Interviewer: What chemical problem does this site pose?

Designer: The target, a cytochrome c biogenesis protein from Oceanospirillaceae, mixes greasy side chains with exposed backbone and charged groups. A partner has to cover nonpolar surface while compensating polar groups for the water they lose. All the structures and binding outcomes discussed here come from computation, not measurement.

Interviewer: The target sequence is: MMKHWLFTLLLSVLVSTQASALEVGEALPQDLHQELFGDADVVYVVDFFAQWCVSCRIELPEINQLFNQLKDNSQVRFVGVDVDEDVAVAEAFQRSLGLEFPIVNDTQGRVIGAFAPLGMPALYYVVNGQIKGRRLGAIPHIDDVIRSDIQQLGVSL

The starting minibinder, 63 residues long, is: DDDERYTFFIFNRKNKTLTAIFVDDDGNVYIRRRRGDDDDDDDDMRKRLRFMKDFSEEFFRPR

A model of the two together, with the target as the first chain:
């Protein structure tokens, strides 16, 4: 019977299909979608940062100010992802900046590994478990940029 | 608002190169590059994070 060659080909194909970082239009893994980004028809602003990221330190106060301006808006949610491996470092950094939006301490890299950003700072827009946009690198006046981006995604400001 | 120190991390998809740039208070520019393997980019997220952290800590040391 030729079943052993067919199983070998199937295994090889399955192994070789694991390749890409998430791109705009792609879906998050279902577990991550349900755990962190579960509200339907809401724009999630997902910001990846770390204590060692100097440009993140400049952007985070602007993102925090925008969060406080928009926290009553039912169409948008903010999710910070702190990728420091040491939780004490992560929490001290967050306190030092007075960050008030929800933050996941991604000490094992599970969340950032699923997004696989091409650089830092990294910010994503997620709607219904799908990547709808991204911003990579240091961005002056990031609060104005996010405001414009979420309007393009249908948030009434 | 007037920040004199900057760190940038840019990944060039075409040549798979991660570039780290630091600009200090005096305006000196420091550049370091890491070339990724084509087959390992997604599996190398921890390596990219480690490179970015190590580069930042070389220039931003809290001692």
């Amino acid at each position: 019977m030729m079943k052993h060659w067919l199983f070998t080909l199937l295994l090889s194909v399955l192994v070789s299909t694991q390749a890409s970082a998430l791109e705009v239009g792609e879906a998050l893994p279902q577990d991550l979608h349900q755990e962190l980004f579960g509200d339907a028809d809401v724009v999630y602003v997902v910001d990846f940062f770390a204590q060692w990221c100097v440009s993140c330190r400049i952007e985070l106060p602007e993102i925090n100010q925008l969060f406080n301006q928009l926290k009553d808006n039912s169409q948008v949610r903010f999710v910070g992802v702190d990728v420091d491996e040491d939780v004490a470092v992560a929490e001290a950094f967050q306190r030092s900046l007075g960050l008030e939006f929800p933050i996941v301490n991604d000490t094992q890299g599970r969340v950032i590994g699923a997004f696989a950003p091409l650089g830092m700072p990294a910010l994503y827009y997620v709607v219904n478990g799908q990547i709808k946009g991204r911003r990579l690198g240091a961005i002056p006046h990031i609060d104005d940029v996010i405001r414009s981006d979420i309007q393009q995604l249908g948030v009434s400001l | 608002d007037d920040d004199e120190r900057y760190t940038f991390f840019i990944f060039n998809r075409k040549n798979k190169t991660l570039t780290a740039i630091f600009v200090d208070d005096d305006g000196n520019v420091y550049i370091r590059r890491r070339r990724g393997d084509d087959d390992d980019d997604d599996d190398d997220m921890r390596k990219r994070l480690r490179f970015m952290k190590d580069f930042s800590e070389e220039f931003f040391r809290p001692r």

What happens with Asp3Asn/Ser56Thr in the binder?

Designer: Asp3, in a loop, rests against target Ile58, while Ser56, in the helix, touches target Trp52 and hydrogen-bonds to its backbone. Computed binding stays about level. Asn3 has no lasting contact and Thr56 only grazes target Trp52 and Val54, so the old contacts seem dispensable here. The parent sequence, meaning the best design so far, stays as it is.

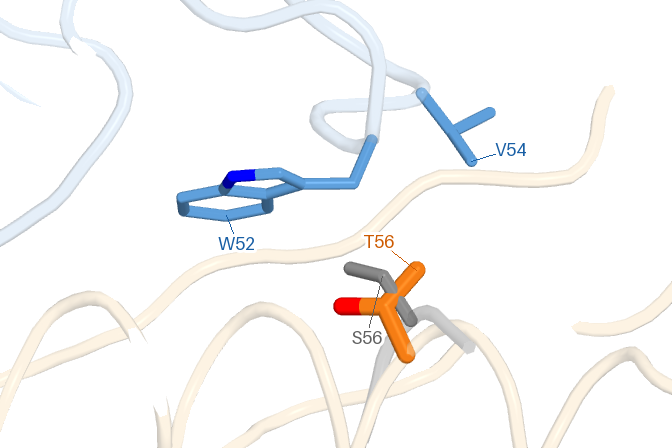
Ser56Thr beside target Trp52 and Val54, with the old side chain gray, the new one orange and target residues blue. Dashes in these pictures mark polar contacts in a single prediction; the discussion ignores those that don't recur across predictions.

Interviewer: What about Arg48Tyr?

Designer: In the binder's helix, Arg48 hydrogen-bonds to the backbone of target Pro117. The prediction hardly moves, and the replacement is not kept. Tyrosine bonds to the backbone of target Leu118 and Gly119 instead, plausibly an even trade.

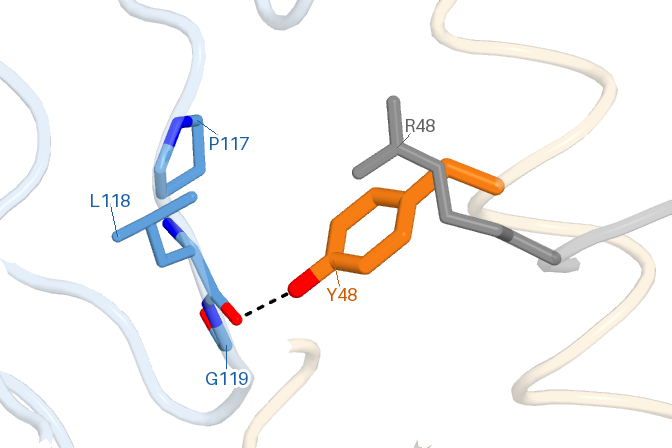
Arg48Tyr with target Pro117, Leu118 and Gly119.

Interviewer: And Phe9Ile/Arg13Tyr?

Designer: Phe9, in the binder's first strand, lies against target Trp52 and Met120 and pairs backbones with the latter. Loop residue Arg13 touches target Leu118. The design comes out about even and is set aside. Ile9 and Tyr13 only brush target Met120 and Leu118, respectively, but the binder shifts and its Met52 reaches target Gly119, which may compensate.

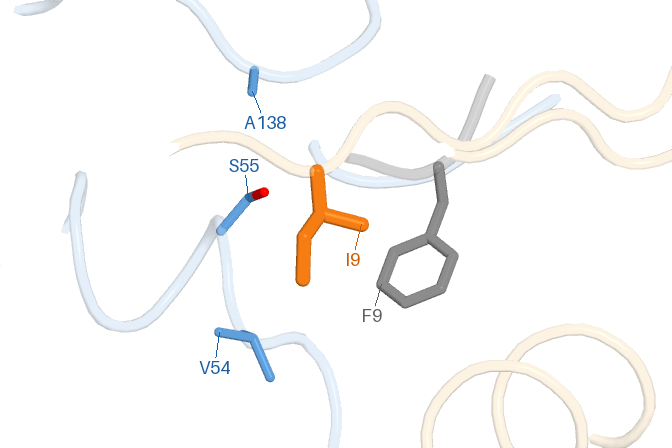
Phe9Ile with target Val54, Ser55 and Ala138.

Interviewer: How does Phe11Asn/Leu49Glu fare?

Designer: Strand residue Phe11 contacts target Leu118 and shares a backbone hydrogen bond with it. Helix residue Leu49 sits against target Trp52 and Ile112. This design is predicted to bind more weakly, and it has no reliable placement on the target. Putting polar groups against greasy surfaces is the likely cost, though neither replacement can be singled out.

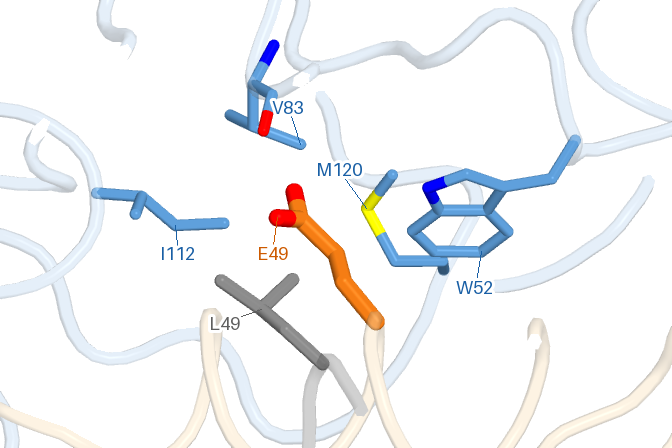
Leu49Glu laid onto the parent's pose, with target Trp52, Val83, Ile112 and Met120.

Interviewer: What does Phe9Leu do?

Designer: It removes the ring that meets target Trp52 and Met120. Predicted binding is essentially unchanged, so Phe9 stays. Leucine retains only the backbone bond to target Met120. The binder shifts, bringing its Phe8 against target Leu136, which perhaps offsets contacts lost here and along the helix.

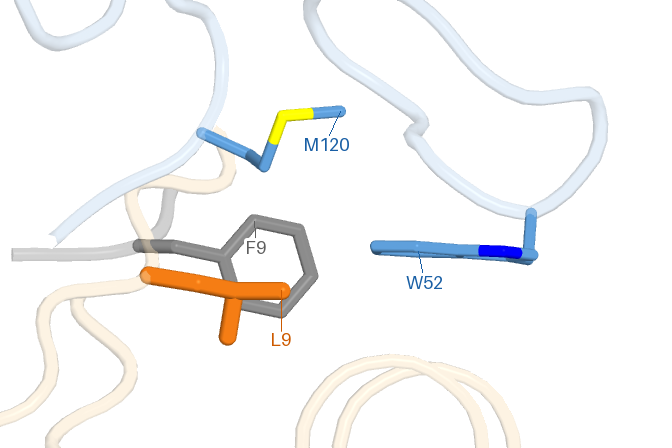
Phe9Leu with target Trp52 and Met120.

Interviewer: And Leu49Arg?

Designer: This replaces the leucine lying on target Trp52 and Ile112. Computed binding goes down, with no dependable bound arrangement. Both charges have now appeared at this position in designs that fall behind, suggesting that the patch prefers a nonpolar partner.

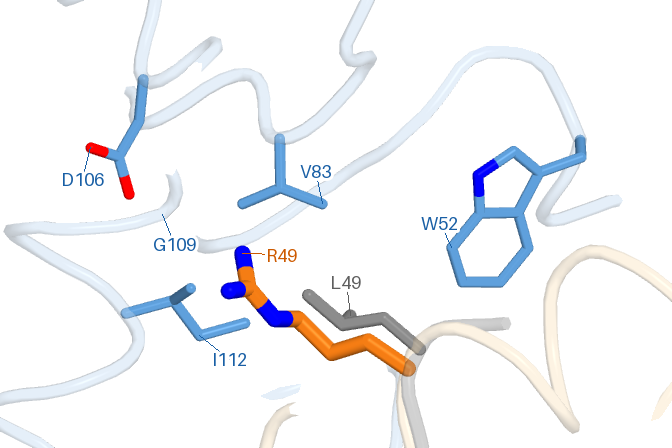
Leu49Arg laid onto the parent's pose, with target residues including Trp52, Val83 and Ile112.

Interviewer: What comes of Phe11Tyr/Arg48Leu/Phe60Ile?

Designer: Phe11 pairs with target Leu118, Arg48 bonds to target Pro117, and loop residue Phe60 covers target Val54 and Arg57. The design roughly ties in the prediction, leaving the starting sequence as parent. Tyr11 keeps the backbone bond, Leu48 skims target Pro117, and Ile60 still meets target Val54. A new contact between binder Met52 and target Gly119 may balance the losses.

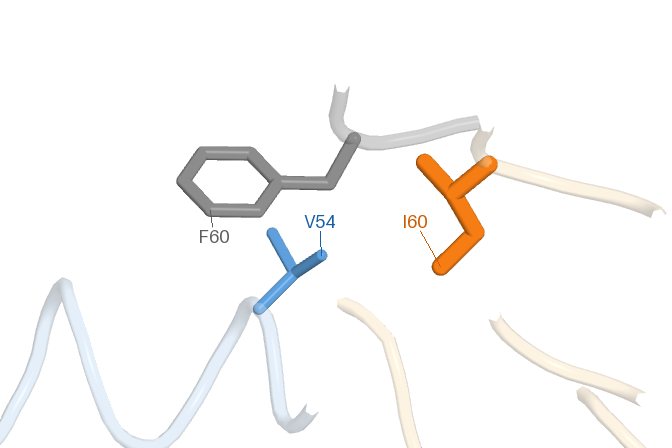
Phe60Ile with target Val54.

Interviewer: What about Tyr6Gln/Thr7Ser?

Designer: Both are in the strand. Tyr6 grazes target Ser55 and Ile58, while Thr7 leans on target Val54 and bonds through its own backbone to target Ser55. The modelled interface improves, and this becomes the parent sequence. Ser7 keeps that bond and adds a hydrogen bond to the backbone of target Val54, whereas Gln6 makes only glancing contact. The added bond is a plausible cause, but the replacements are not tested separately.

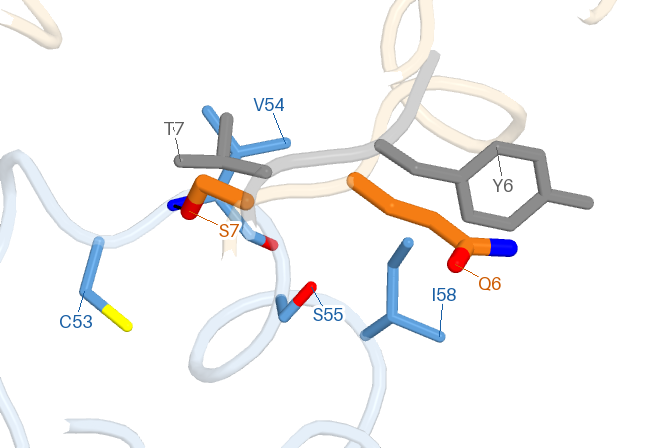
Tyr6Gln/Thr7Ser with target Cys53, Val54, Ser55 and Ile58.

Interviewer: And Arg13Pro?

Designer: In this parent, Arg13 touches target Leu118 and hydrogen-bonds to the backbone of target Ala19. The design is predicted to bind more tightly, so proline is carried forward. It gives up the hydrogen bond but stays against target Leu118, and binder Phe60 gains contact with target Trp52. Proline restricts the backbone and may steady the loop just beyond the strand.

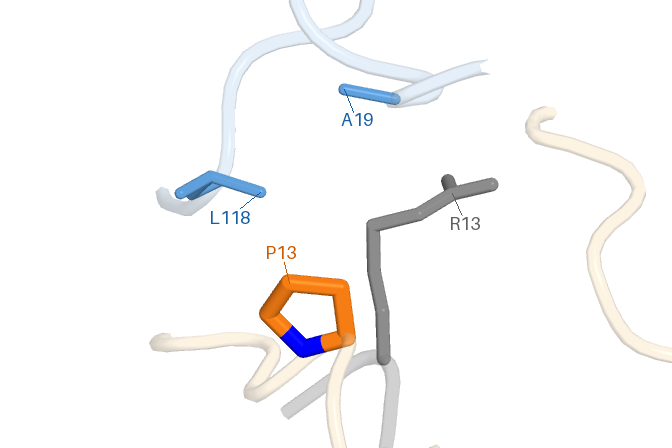
Arg13Pro with target Ala19 and Leu118.

Interviewer: What does Phe9Ile do alone in this parent?

Designer: Phe9 still lies against target Trp52 and Met120. Computed binding goes down sharply. Ile9 keeps only the backbone pairing, the binder shifts, its Ser7 loses the bonds to the backbone of target Val54 and Ser55, and its Leu49 leaves target Trp52. The ring probably supports the alignment that Ser7 needs. That could explain why the earlier designs changing position 9, which lack Ser7, tolerate its removal.

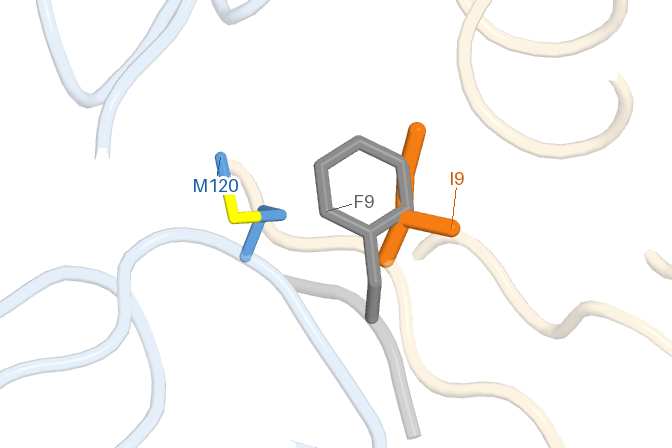
Phe9Ile with target Met120.

Interviewer: How about Arg5Tyr/Pro13Leu?

Designer: Strand residue Arg5 touches target Val54, and Pro13 touches target Leu118. The pair comes out far behind in the prediction. Tyr5 keeps its contact, but Leu13 has no stable partner, and binder Phe60 parts from target Trp52. Losing proline's restraint may contribute, although the tyrosine could also be costly.

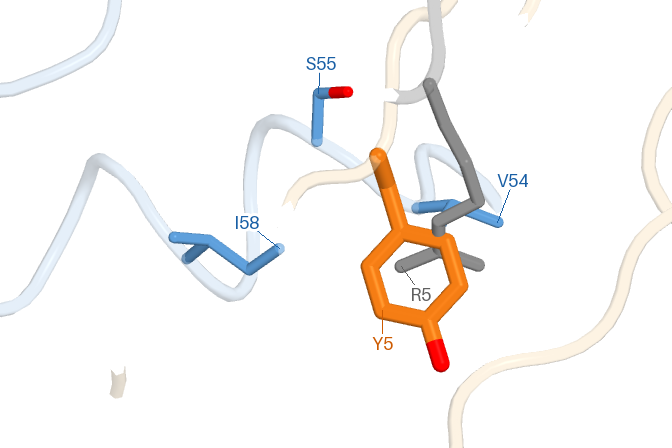
Arg5Tyr with target Val54, Ser55 and Ile58.

Interviewer: And Arg5Leu by itself?

Designer: Again the arginine on target Val54 is replaced. This is predicted to impair binding. Leucine holds that contact, while binder Arg46 gains a salt bridge to target Glu85 and binder Phe60 loses target Trp52. These mixed changes do not clearly explain the decline.

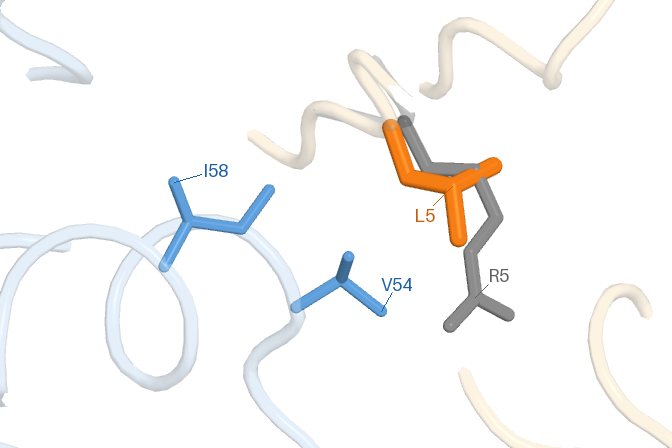
Arg5Leu with target Val54 and Ile58.

Interviewer: What happens with Phe11Met?

Designer: Phe11 has both a packing contact and a backbone bond with target Leu118. The modelled interface deteriorates. Methionine preserves both interactions, so the contacts offer no explanation, though a flexible chain may cost more to immobilize than a ring.

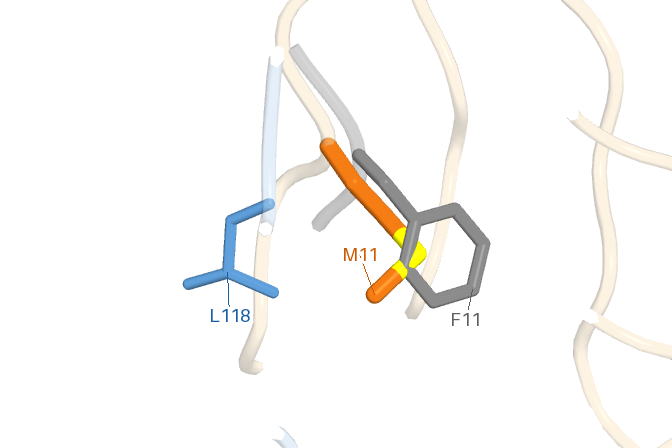
Phe11Met with target Leu118.

Interviewer: What about Glu4Ile?

Designer: Glu4, in the loop before the strand, has no persistent contact with the target. Computed binding goes up, and Ile4 joins the parent sequence. It settles against target Val54, and binder Arg46 forms a salt bridge with target Glu85. Covering the valine with a branched hydrocarbon is the likely benefit.

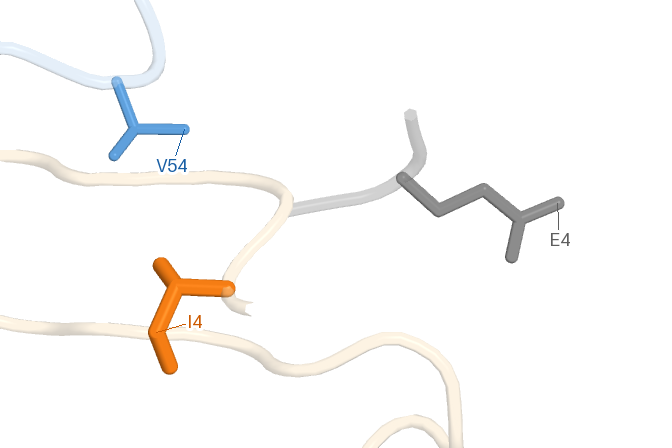
Glu4Ile with target Val54.

Interviewer: And Ile4Phe?

Designer: That puts a ring in place of the isoleucine on target Val54. The design is predicted to bind much more weakly. Phe4 finds no lasting contact, which suggests that shape matters here as well as greasiness.

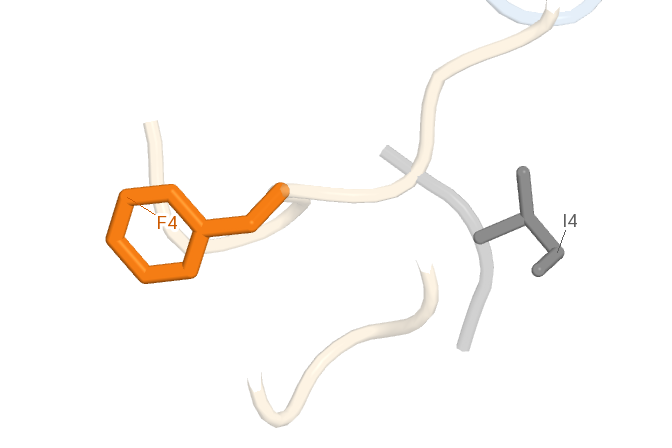
Ile4Phe, with no target residue near enough to be drawn.

Interviewer: How does Ile4Tyr/Arg5Val fare?

Designer: Ile4 rests on target Val54, while Arg5 now only brushes target Val54 and Ile58. The design comes out behind in the prediction. Tyr4 merely grazes target Ile58, and Val5 is as peripheral as the arginine. The lost isoleucine contact is a likely cause, though position 5 may share responsibility.

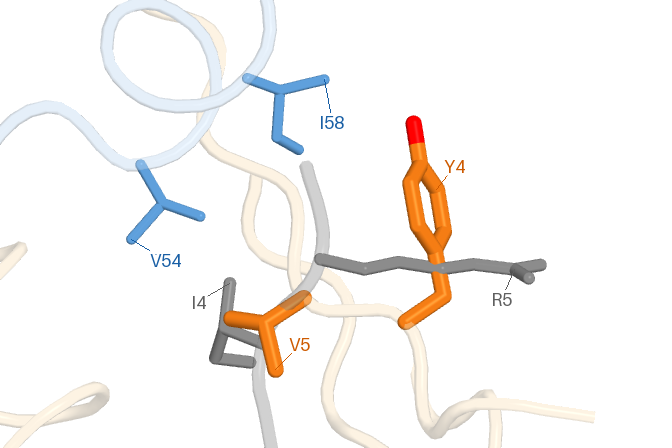
Ile4Tyr/Arg5Val with target Val54 and Ile58.

Interviewer: What about Ile4Met?

Designer: The branched side chain against target Val54 becomes an unbranched one. Computed binding goes down. Met4 has no stable contact and binder Arg46 loses its bridge to target Glu85, although binder Phe60 reaches target Gln51. Isoleucine's compact shape seems to fit better than either a flexible chain or a ring.

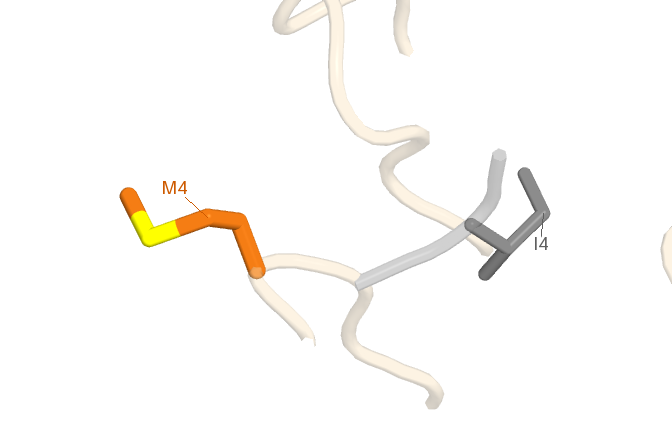
Ile4Met, with no target residue close enough to appear.

Interviewer: And Phe8Gln/Ile10Phe/Phe11Tyr?

Designer: Along the strand, Phe8 touches target Gly137, while Ile10 and Phe11 meet target Leu118. The combination is predicted to improve binding and is kept. Gln8 lies against target Gly137 and Ala138 and hydrogen-bonds to the latter's backbone. Phe10 covers target Gly137, Tyr11 preserves the interactions with target Leu118, and binder Gln6 gains contact with target Ala138. Small target residues leave backbone accessible to an amide or a flat ring, which may explain the gain, but no single replacement can take the credit.

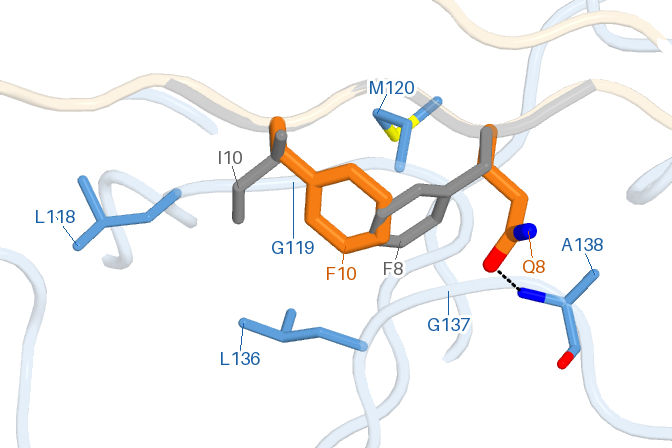
Phe8Gln/Ile10Phe with target residues including Leu118, Gly137 and Ala138.

Interviewer: Which design is best overall?

Designer: That one, which is predicted to bind far more tightly than the start and has a confidently modelled interface. It carries Glu4Ile/Tyr6Gln/Thr7Ser/Phe8Gln/Ile10Phe/Phe11Tyr/Arg13Pro.

Its sequence is: DDDIRQSQFFYNPKNKTLTAIFVDDDGNVYIRRRRGDDDDDDDDMRKRLRFMKDFSEEFFRPR

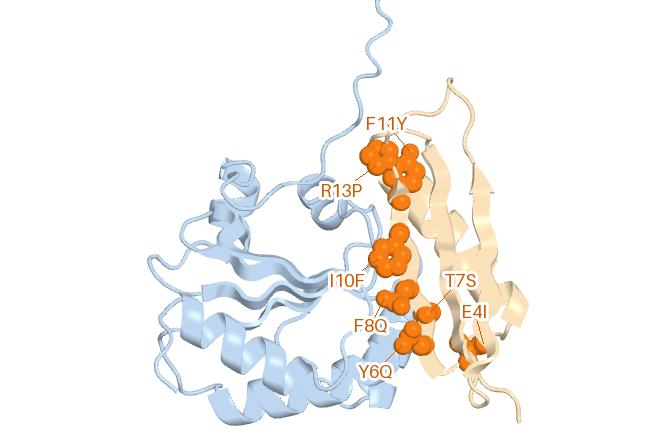
The whole final complex, with the target pale blue, the binder pale orange and side chains that differ from the start as orange spheres.

Interviewer: So what does this target want from a binder?

Designer: The predictions favor a strand that pairs backbones with target Met120 and Leu118, carrying phenylalanine at binder position 9 and an aromatic ring at 11. Around it they favor Ile4 against target Val54 and Pro13 against target Leu118. Ser7 and Gln8 supply hydrogen bonds to exposed target backbone, and Phe10 covers target Gly137, though each is supported only as part of a combination.

On the helix, the favored design keeps Met45, Leu49 and Met52 over the nonpolar surface around target Trp52, Ile112 and Met120, with Arg46 and Arg50 pairing with target Glu85. Of those binder positions, only 49 is probed by replacement.

The predictions argue against a charge at binder position 49, rings or methionine at 4, leucine at 5, methionine at 11, and isoleucine at 9 once Ser7 and its accompanying replacements are present. A replacement that looks harmless in one parent sequence can be costly in another.